# An antibody Fv against a helical face of a HEPN domain protein

A tyrosine stands out from a helix of our target, a HEPN domain-containing protein from the Bacteroidota/Chlorobiota group. Around it lie a tryptophan, leucines and several charged side chains, some on a second helix. What should an antibody offer such a surface?

The target sequence: MLTKEEHIEYWINSAEEDWKAVYSLLKGKNYVQALFFGHLVLEKISKAIWVKHNESNIPPKIHNILKLLSQTPVNLNQEQQEYLIEVNKFQLEGRYPDYLNNIFKICTLEYTENSLKKIDEIRVCLIKNLL

The starting Fv: VH: EVKLHQSGAELVNPGASVKISCKAPGYNGTILNMEWVKQRPGHGLEWIGEIYTLLGVINYNEKFKDKATFTADTSSNTAYMQLSSLTSDDSAVYYCAKGFLEYWGQGTTVTVSS VL: DIELTQSPSSMYASLGERVTITCKASQDVSNKLNWFQQKPGKSPKTLIYHADKLQDGVPSRFSGSGSGQDYSLIISSLEFEDMGIYYCLQYNSDSSTFGGGTKLELK

This is the structural model for those sequences.
């Protein structure tokens, strides 16, 4: 039976592995996939924060990061919140052909790196909450 | 289109150090990725290593681990490679490349005097 | 380190000829392999990425194939501008490596 600290560590370690996968995907020019993993990193860290601040060690089975964080004391600025709304849209619609075709066309290296910069800024902010 | 500009040719004494700069034009925020490649006259390409500031990645080819040091100044979009303890084997053209070897600099010739 | 062995080390070919250059890895690189062209006095240029994907702006006469440890670069009909040295590179590990190169000269 895992302790609360072991549950938190599980999500953090899992997020770290996904963050490493972003680099490998970028090297292969798999930009859409790199963004997907970048978003998954934020989701997993948010689940770690949820476990830290809630009695249960089993976070909700949801992908909406803002909804997860709403059950924690984490505060993000307006710009970060707006980006996480777009992340949720990407996660929900990313399996539909019309949306994927559009995203594939605009996911250049520059677009991907700009998005990853926003992801990293949020990631650092979330990690500070876990300390 | 990305055009990389490397610092000029270097003529140096054995045992000295040299620092090569590689400037990427345009805006990409505070993110800088760069790979470095060595090519001795009449020889093939050798991968030296890489730096990626966004992901905190710095990897060196084991052969160059004690020879090369990478740094970056993201505010000026410039990557640096310092080569230390130079010998004649270090005489080569050194390339920087961005976008995971997609965009290459013009090369910097380093000549270590005998 | 993962070693890459290119064959041949050099070759002569005629205009219009089909040219095949091989790259053998010391272990499975899972298609994380690129092909580059270098002309004299110039920086290298990417031709093929991820084993078989054509880089934007590269002529369709270039193609890549292979899997596991065995990869090939193919020029379907050689043109004068294709002279130069060709390199493979693997990025399956944290330390990328280049093959030894294949010099392609006009017969």
């Amino acid at each position: 039976m895992l302790t609360k600290e072991e549950h938190i560590e599980y999500w953090i370690n899992s997020a770290e592995e996904d963050w490493k996968a972003v680099y490998s995907l970028l090297k292969g020019k798999n930009y859409v996939q790199a963004l997907f993993f970048g978003h998954l990193v934020l989701e997993k860290i948010s689940k770690a924060i949820w476990v830290k601040h809630n009695e249960s060690n089993i976070p909700p089975k949801i992908h909406n990061i803002l909804k997860l964080l709403s059950q924690t004391p984490v505060n993000l600025n307006q710009e970060q919140q707006e980006y996480l709304i777009e992340v949720n849209k990407f996660q929900l619609e990313g399996r539909y052909p019309d949306y994927l075709n559009n995203i594939f066309k605009i996911c250049t290296l520059e677009y991907t790196e700009n998005s990853l910069k926003k992801i990293d800024e949020i990631r650092v902010c979330l990690i500070k909450n876990l300390l | 289109e990305v055009k990389l500009h490397q610092s000029g040719a270097e003529l140096v004494n054995p045992g000295a150090s040299v620092k090569i700069s590689c400037k990427a034009p345009g805006y990409n925020g505070t993110i800088l990725n760069m790979e470095w490649v060595k090519q001795r006259p009449g020889h093939g390409l050798e991968w030296i290593g890489e730096i990626y500031t966004l992901l905190g990645v710095i990897n060196y080819n084991e052969k160059f681990k004690d020879k090369a040091t990478f740094t970056a100044d993201t505010s000026s979009n410039t990557a640096y490679m310092q080569l230390s303890s130079l010998t004649s084997d270090d005489s080569a053209v050194y390339y920087c490349a961005k976008g995971f070897l997609e965009y290459w600099g013009q090369g910097t010739t380093v000549t270590v005097s005998s | 380190d993962i070693e890459l062995t290119q064959s041949p080390s050099s070759m002569y070919a005629s205009l219009g000829e089909r040219v095949t250059i091989t790259c053998k890895a010391s272990q499975d690189v899972s298609n994380k392999l690129n092909w580059f062209q270098q002309k004299p006095g110039k920086s290298p240029k990417t031709l093929i990425y991820h084993a078989d994907k054509l880089q934007d702006g590269v002529p369709s006469r270039f193609s890549g194939s292979g899997s596991g440890q065995d990869y090939s670069l193919i020029i379907s009909s050689l043109e004068f501008e294709d002279m130069g040295i060709y390199y493979c590179l693997q990025y399956n590990s944290d330390s990328s490596t280049f093959g030894g190169g294949t010099k392609l000269e006009l017969k």

HC and LC mark the antibody's heavy and light chains, each numbered sequentially. Every structure and every change in binding here is computed by a model, and none is measured. Each candidate is built on the best design so far, the incumbent, and compared with it.

## CDR-H3 and its neighbours

HC F100 lies against target Y23, L26 and K27, while HC E102 forms a salt bridge with target K29. What happens with HC F100I+E102L? The pair is expected to hurt badly, and the model finds no convincing way to seat the antibody. A flat ring and a charge partner go together, so we cannot yet divide the blame.

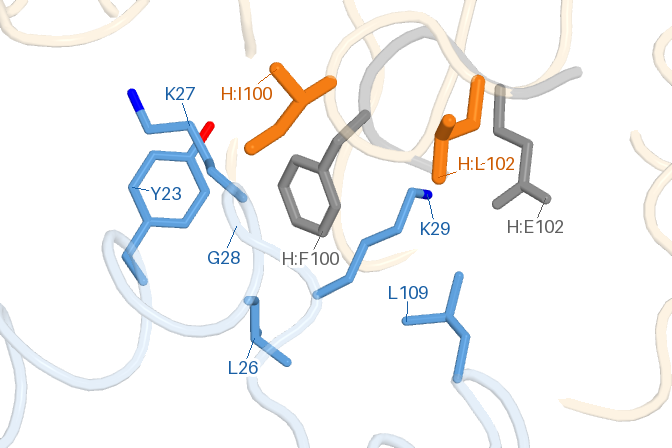
HC F100I+E102L laid onto the earlier pose near target Y23, L26, K27 and K29, with old side chains gray, new ones orange and target residues blue. The close-ups each come from a single predicted structure, whose polar contacts are dashed; the text goes by what most predictions agree on, which may be fewer bonds.

HC E50 touches target Y23 and hydrogen-bonds to it. How does HC E50R+F100R fare, with arginine both there and in place of the ring? It too is expected to hurt severely, leaving no reliable pose. Added positive charge plausibly suits a surface bearing target K27 and K29 poorly, though the lost contacts could also be responsible.

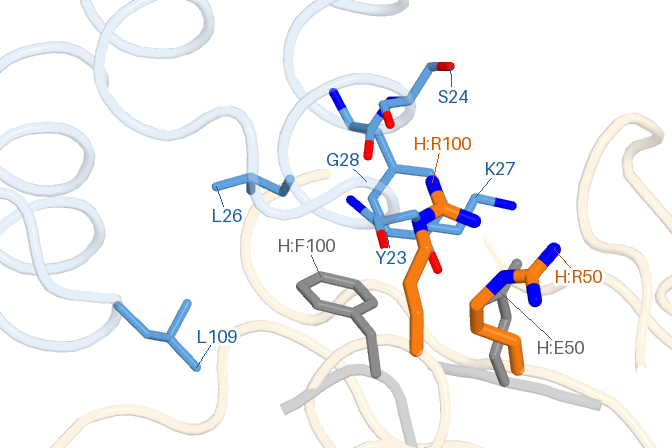
HC E50R+F100R laid onto the earlier pose, with target Y23, L26 and K27.

LC Y91 rests against target K27 and G28. What does LC Y91A do? Predicted binding is about unchanged. The alanine only grazes target K27, and LC K32 loses its hydrogen bond to target S24, so neither that bond nor this ring seems essential. The starting design remains the incumbent.

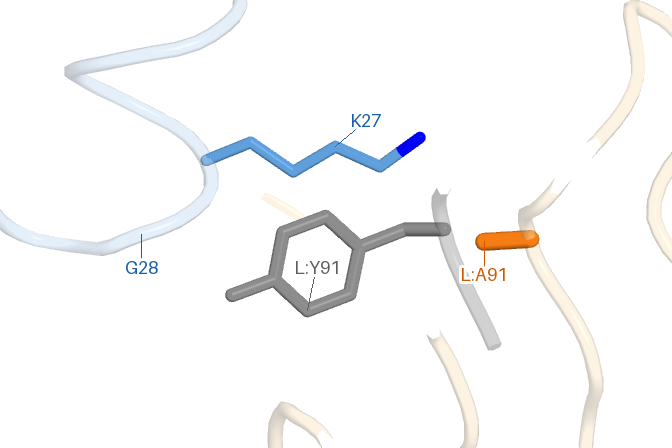
LC Y91A beside target K27 and G28.

The framework residue LC Y49 leans on target K29. Suppose we combine LC Y49S with HC F100D, at the ring beside target Y23, L26 and K27? We expect this to hurt greatly, and no dependable pose emerges. Aspartate might seem a partner for lysine, but it is short and costly to bury against leucine and tyrosine. The serine may add to the damage.

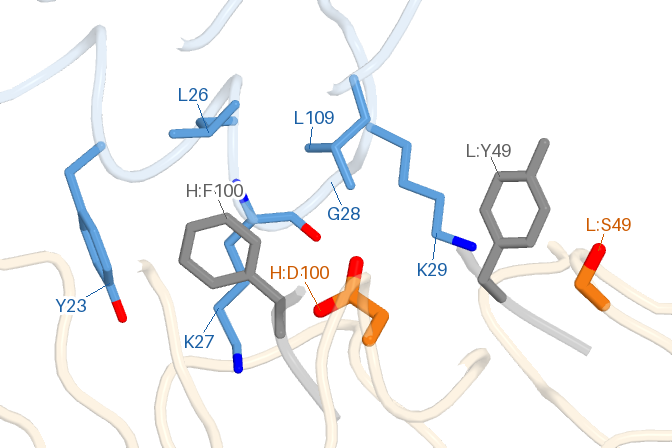
HC F100D and LC Y49S, with target Y23, L26, K27 and K29.

What about HC F100I alone, at that same contact with target Y23, L26 and K27? It is expected to hurt, though less than it does alongside HC E102L. Isoleucine keeps only target K27. Elsewhere, HC I31 leaves target E113 and K117, HC Y52 loses its bond to E113, and HC Y27 and N28 reach target E110. Being hydrophobic is apparently not enough: phenylalanine's breadth probably lets it span the patch.

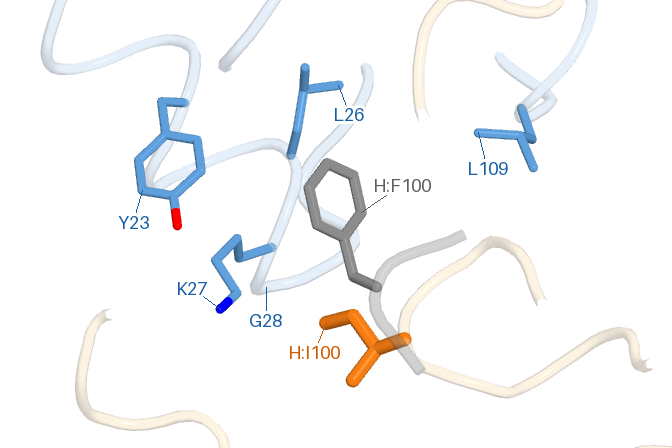
HC F100I near target Y23, L26 and K27.

Now take HC E50, bonded to target Y23; HC E102, paired with target K29; and LC Y91, against target K27 and G28. What follows from HC E50W+E102Q with LC Y91L? The combination is expected to hurt heavily, and the complex cannot be placed with confidence. Since alanine is tolerated at LC 91, suspicion falls more on the HC mutations, which remove negative charge and put a bulky ring beside target Y23.

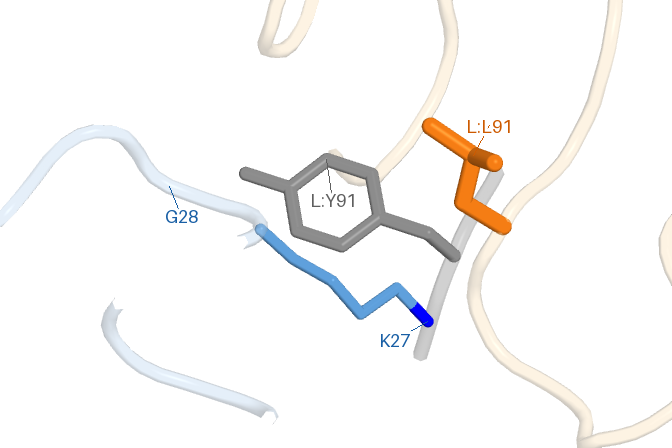
LC Y91L with target K27 and G28.

## CDR-H2 and the light-chain rim

HC L55 sits against target W19 and Y23. What if we shorten it with HC L55V? Little difference is predicted, and the incumbent stays. Valine holds target W19 but lets go of Y23. Contacts at target E113 are also traded, with HC Y27 and L32 replacing HC I31 and Y52. A smaller aliphatic side chain seems adequate here.

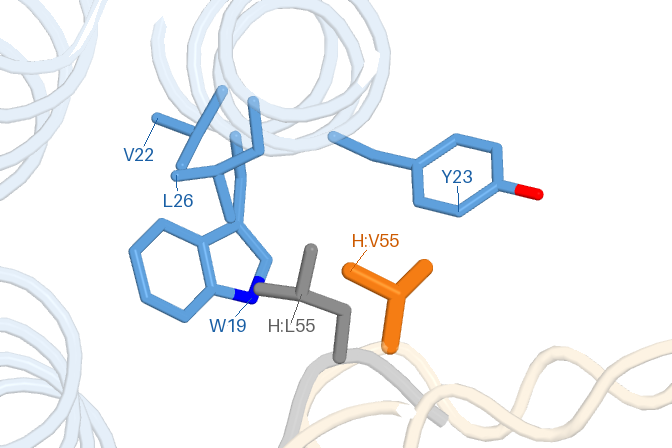
HC L55V near target W19 and Y23.

HC Y52 touches target Y23 and L26 and hydrogen-bonds to target E113. Where does HC Y52S leave us? It is expected to help, and this candidate becomes the incumbent. Serine touches only target Y23, and the pose shifts: HC Y27 engages target E110 and E113, HC I31 leaves E113 and K117, and HC L54 leaves target L116. Similar HC Y27 contacts appear in earlier candidates without benefit, so the likelier explanation is that removing bulk lets the antibody settle around target Y23.

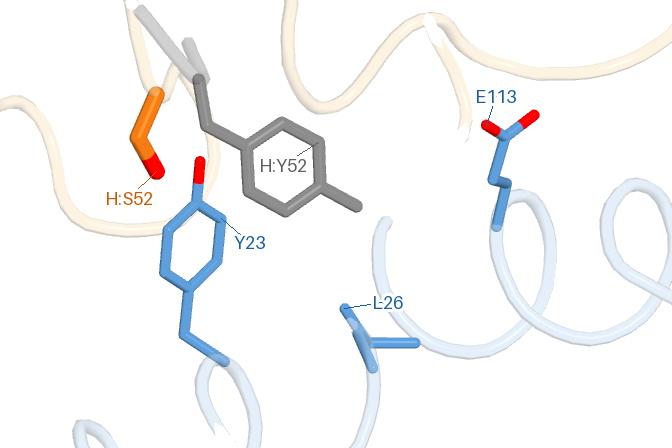
HC Y52S with target Y23, L26 and E113.

HC N59 and LC S93 make no lasting contact, and LC Q55 just brushes target K29. What comes of HC N59Y with LC Q55K+S93N? Together they are expected to help, and they are carried forward into a new incumbent. Of the new side chains, only LC N93 reaches the target, lightly, at K27. HC S52 gains a hydrogen bond to target Y23, HC N28 meets target E110, HC E102 lies closer along target K29, and HC Y27 disengages. The effect may be indirect, and no single mutation can be credited.

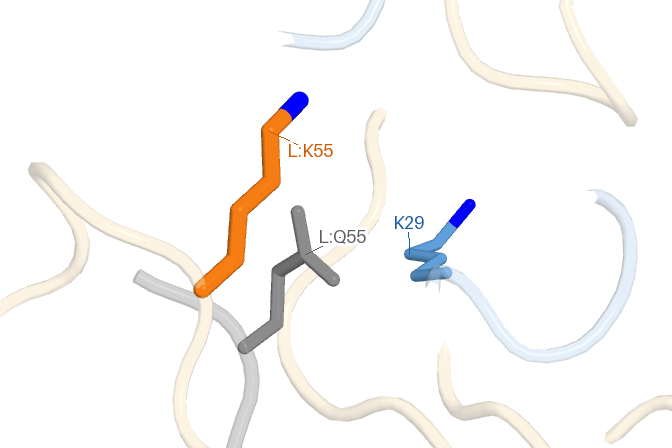
LC Q55K near target K29.

Target Y23 now touches HC N33, S52 and L55, with the serine hydrogen-bonded to it and the leucine also reaching target W19. How does HC N33I+S52F+L55F compare? It is expected to hurt sharply, with no trustworthy pose. Crowding around the tyrosine and the loss of polar partners are both plausible causes.

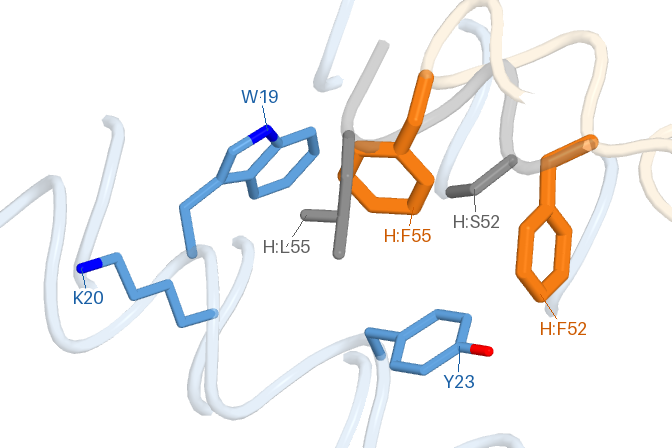
HC S52F+L55F with target W19, K20 and Y23.

And HC L55F by itself, where leucine meets target W19 and Y23? This is also expected to hurt a great deal. The ring reaches target W19, V22, Y23 and L26, and HC L54 and G99 gain contacts. But HC N33 loses target Y23, HC S52 loses its bond to it, and HC L32 leaves target L116. The ring probably pushes its neighbours out of place, so a wider footprint need not mean a better fit.

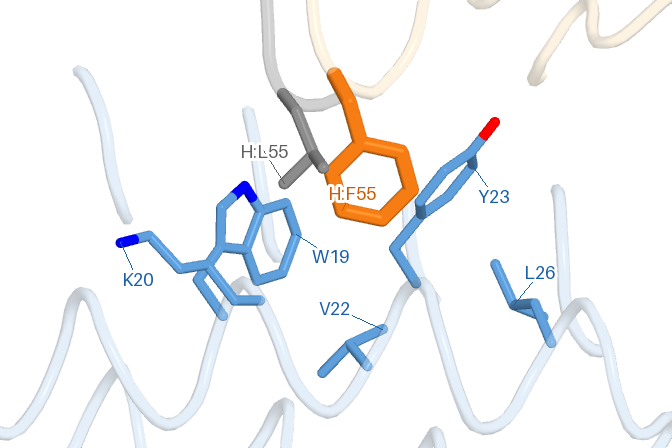
HC L55F among target W19, V22, Y23 and L26.

LC K32 has no steady contact in the incumbent. What should we make of LC K32R? This mutation is expected to hurt. Arginine makes no steady contact either, and the only listed loss is between HC N28 and target E110. The contacts do not explain the result.

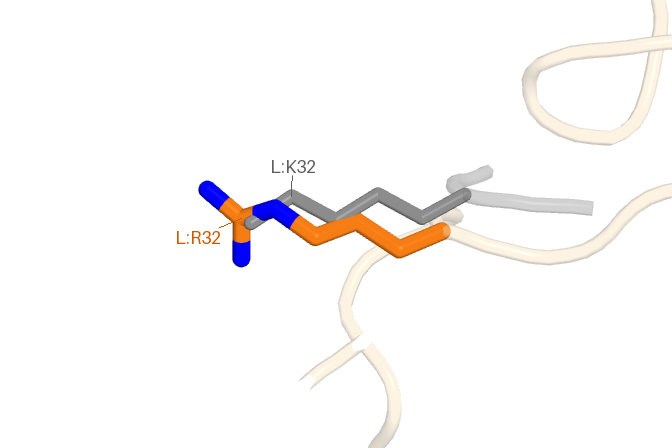
LC K32R, with no target residue close enough to be drawn.

## CDR-H1 and the second helix

HC L32 lies against target E113 and L116, HC N33 against target Y23, and LC Y91 against target K27 and G28. What results from HC L32V+N33W with LC Y91V? We expect it to hurt substantially, and the model settles on no credible pose. Tryptophan crowding target Y23 is a reasonable suspect, but it is never tested alone.

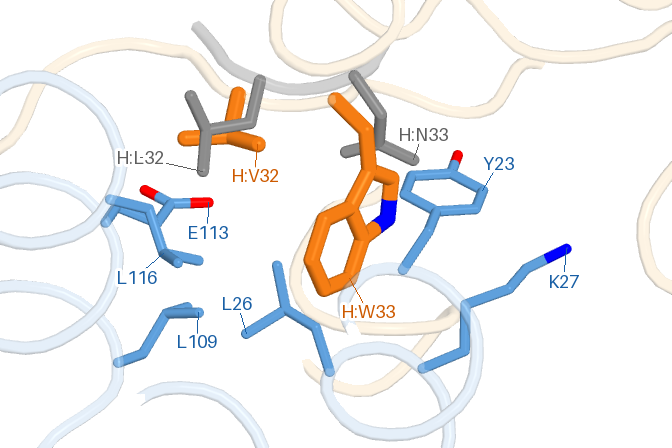
HC L32V+N33W with target Y23, E113 and L116.

HC T30 touches target E113 and K117 and hydrogen-bonds to target N114, near the contact of HC L32 with E113 and L116. What does HC T30R+L32P bring? The pair is expected to help, and it takes over as incumbent. In a shifted pose, arginine forms a salt bridge with target D120, despite the like charge of target R123 nearby, and proline nestles against target E113 and K117. HC N33 takes over the hydrogen bond to target Y23 from HC S52, HC L54 gains target D120, and HC L55 gains target V22. Arginine's reach and proline's stiffening of the loop could both contribute.

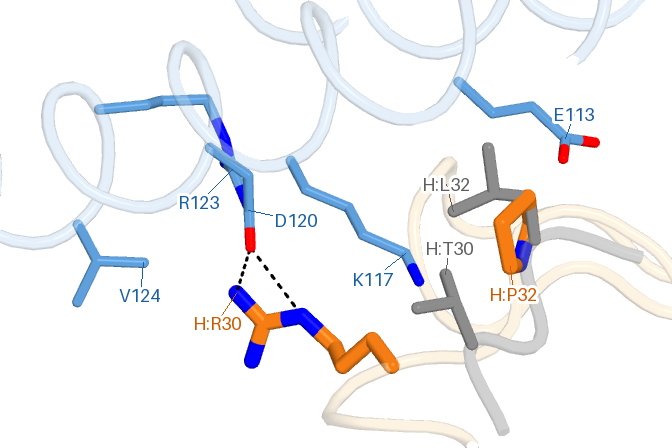
HC T30R+L32P with target E113, K117, D120 and R123, the old binder laid onto the new pose.

HC P32 meets target E113 and K117; HC L55 meets target W19, V22 and Y23; and HC F100 covers target Y23, L26, K27 and L109. What of HC P32Y+L55F+F100L? It is expected to hurt markedly, and no secure pose remains. It repeats the costly HC L55F and again removes the ring at HC 100, so we learn little about the tyrosine itself.

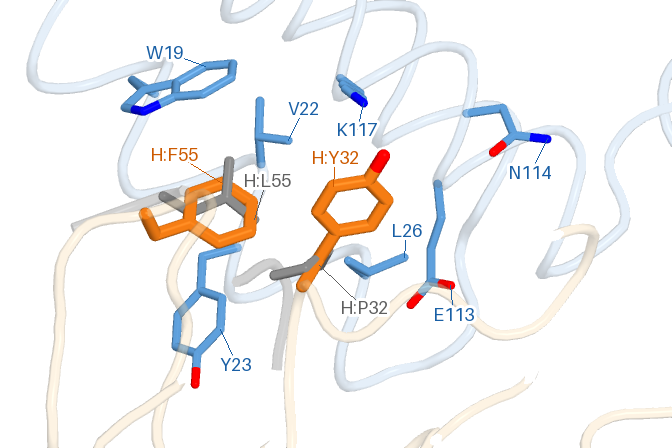
HC P32Y+L55F with target W19, V22, Y23, E113 and K117.

## The whole interface

The best design carries HC T30R+L32P+Y52S+N59Y and LC Q55K+S93N. It is predicted to bind far better than the start, with a confidently modelled interface.

Its sequence: VH: EVKLHQSGAELVNPGASVKISCKAPGYNGRIPNMEWVKQRPGHGLEWIGEISTLLGVIYYNEKFKDKATFTADTSSNTAYMQLSSLTSDDSAVYYCAKGFLEYWGQGTTVTVSS VL: DIELTQSPSSMYASLGERVTITCKASQDVSNKLNWFQQKPGKSPKTLIYHADKLKDGVPSRFSGSGSGQDYSLIISSLEFEDMGIYYCLQYNNDSSTFGGGTKLELK

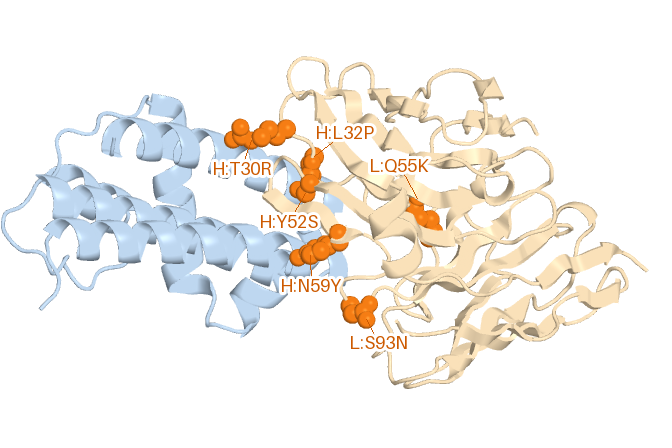
The final complex, with the target pale blue, the binder pale orange and side chains that differ from the start as orange spheres.

So what does this target want? The predictions favor a close, uncrowded fit around target Y23. That means a broad aromatic at HC 100, a small residue at HC 52, and a modest aliphatic at HC 55 against target W19. HC N33 and E50 supply hydrogen bonds to the tyrosine, while HC V57 and Y59 flank it.

Along the second helix, they favor arginine at HC 30 facing target D120 together with proline at HC 32, with HC L54 bridging target W19 and L116. Target K27 takes polar partners: HC E50, LC S96 and the backbone of LC N93. LC Y49 rests on target K29, while the ring at LC 91 appears dispensable.

They argue against replacing HC F100, against phenylalanine at HC 55 and, for unclear reasons, against arginine at LC 32. More tentatively, since these mutations come only in combination, avoid bulky or positive replacements at HC 50 and large hydrophobic ones at HC 33.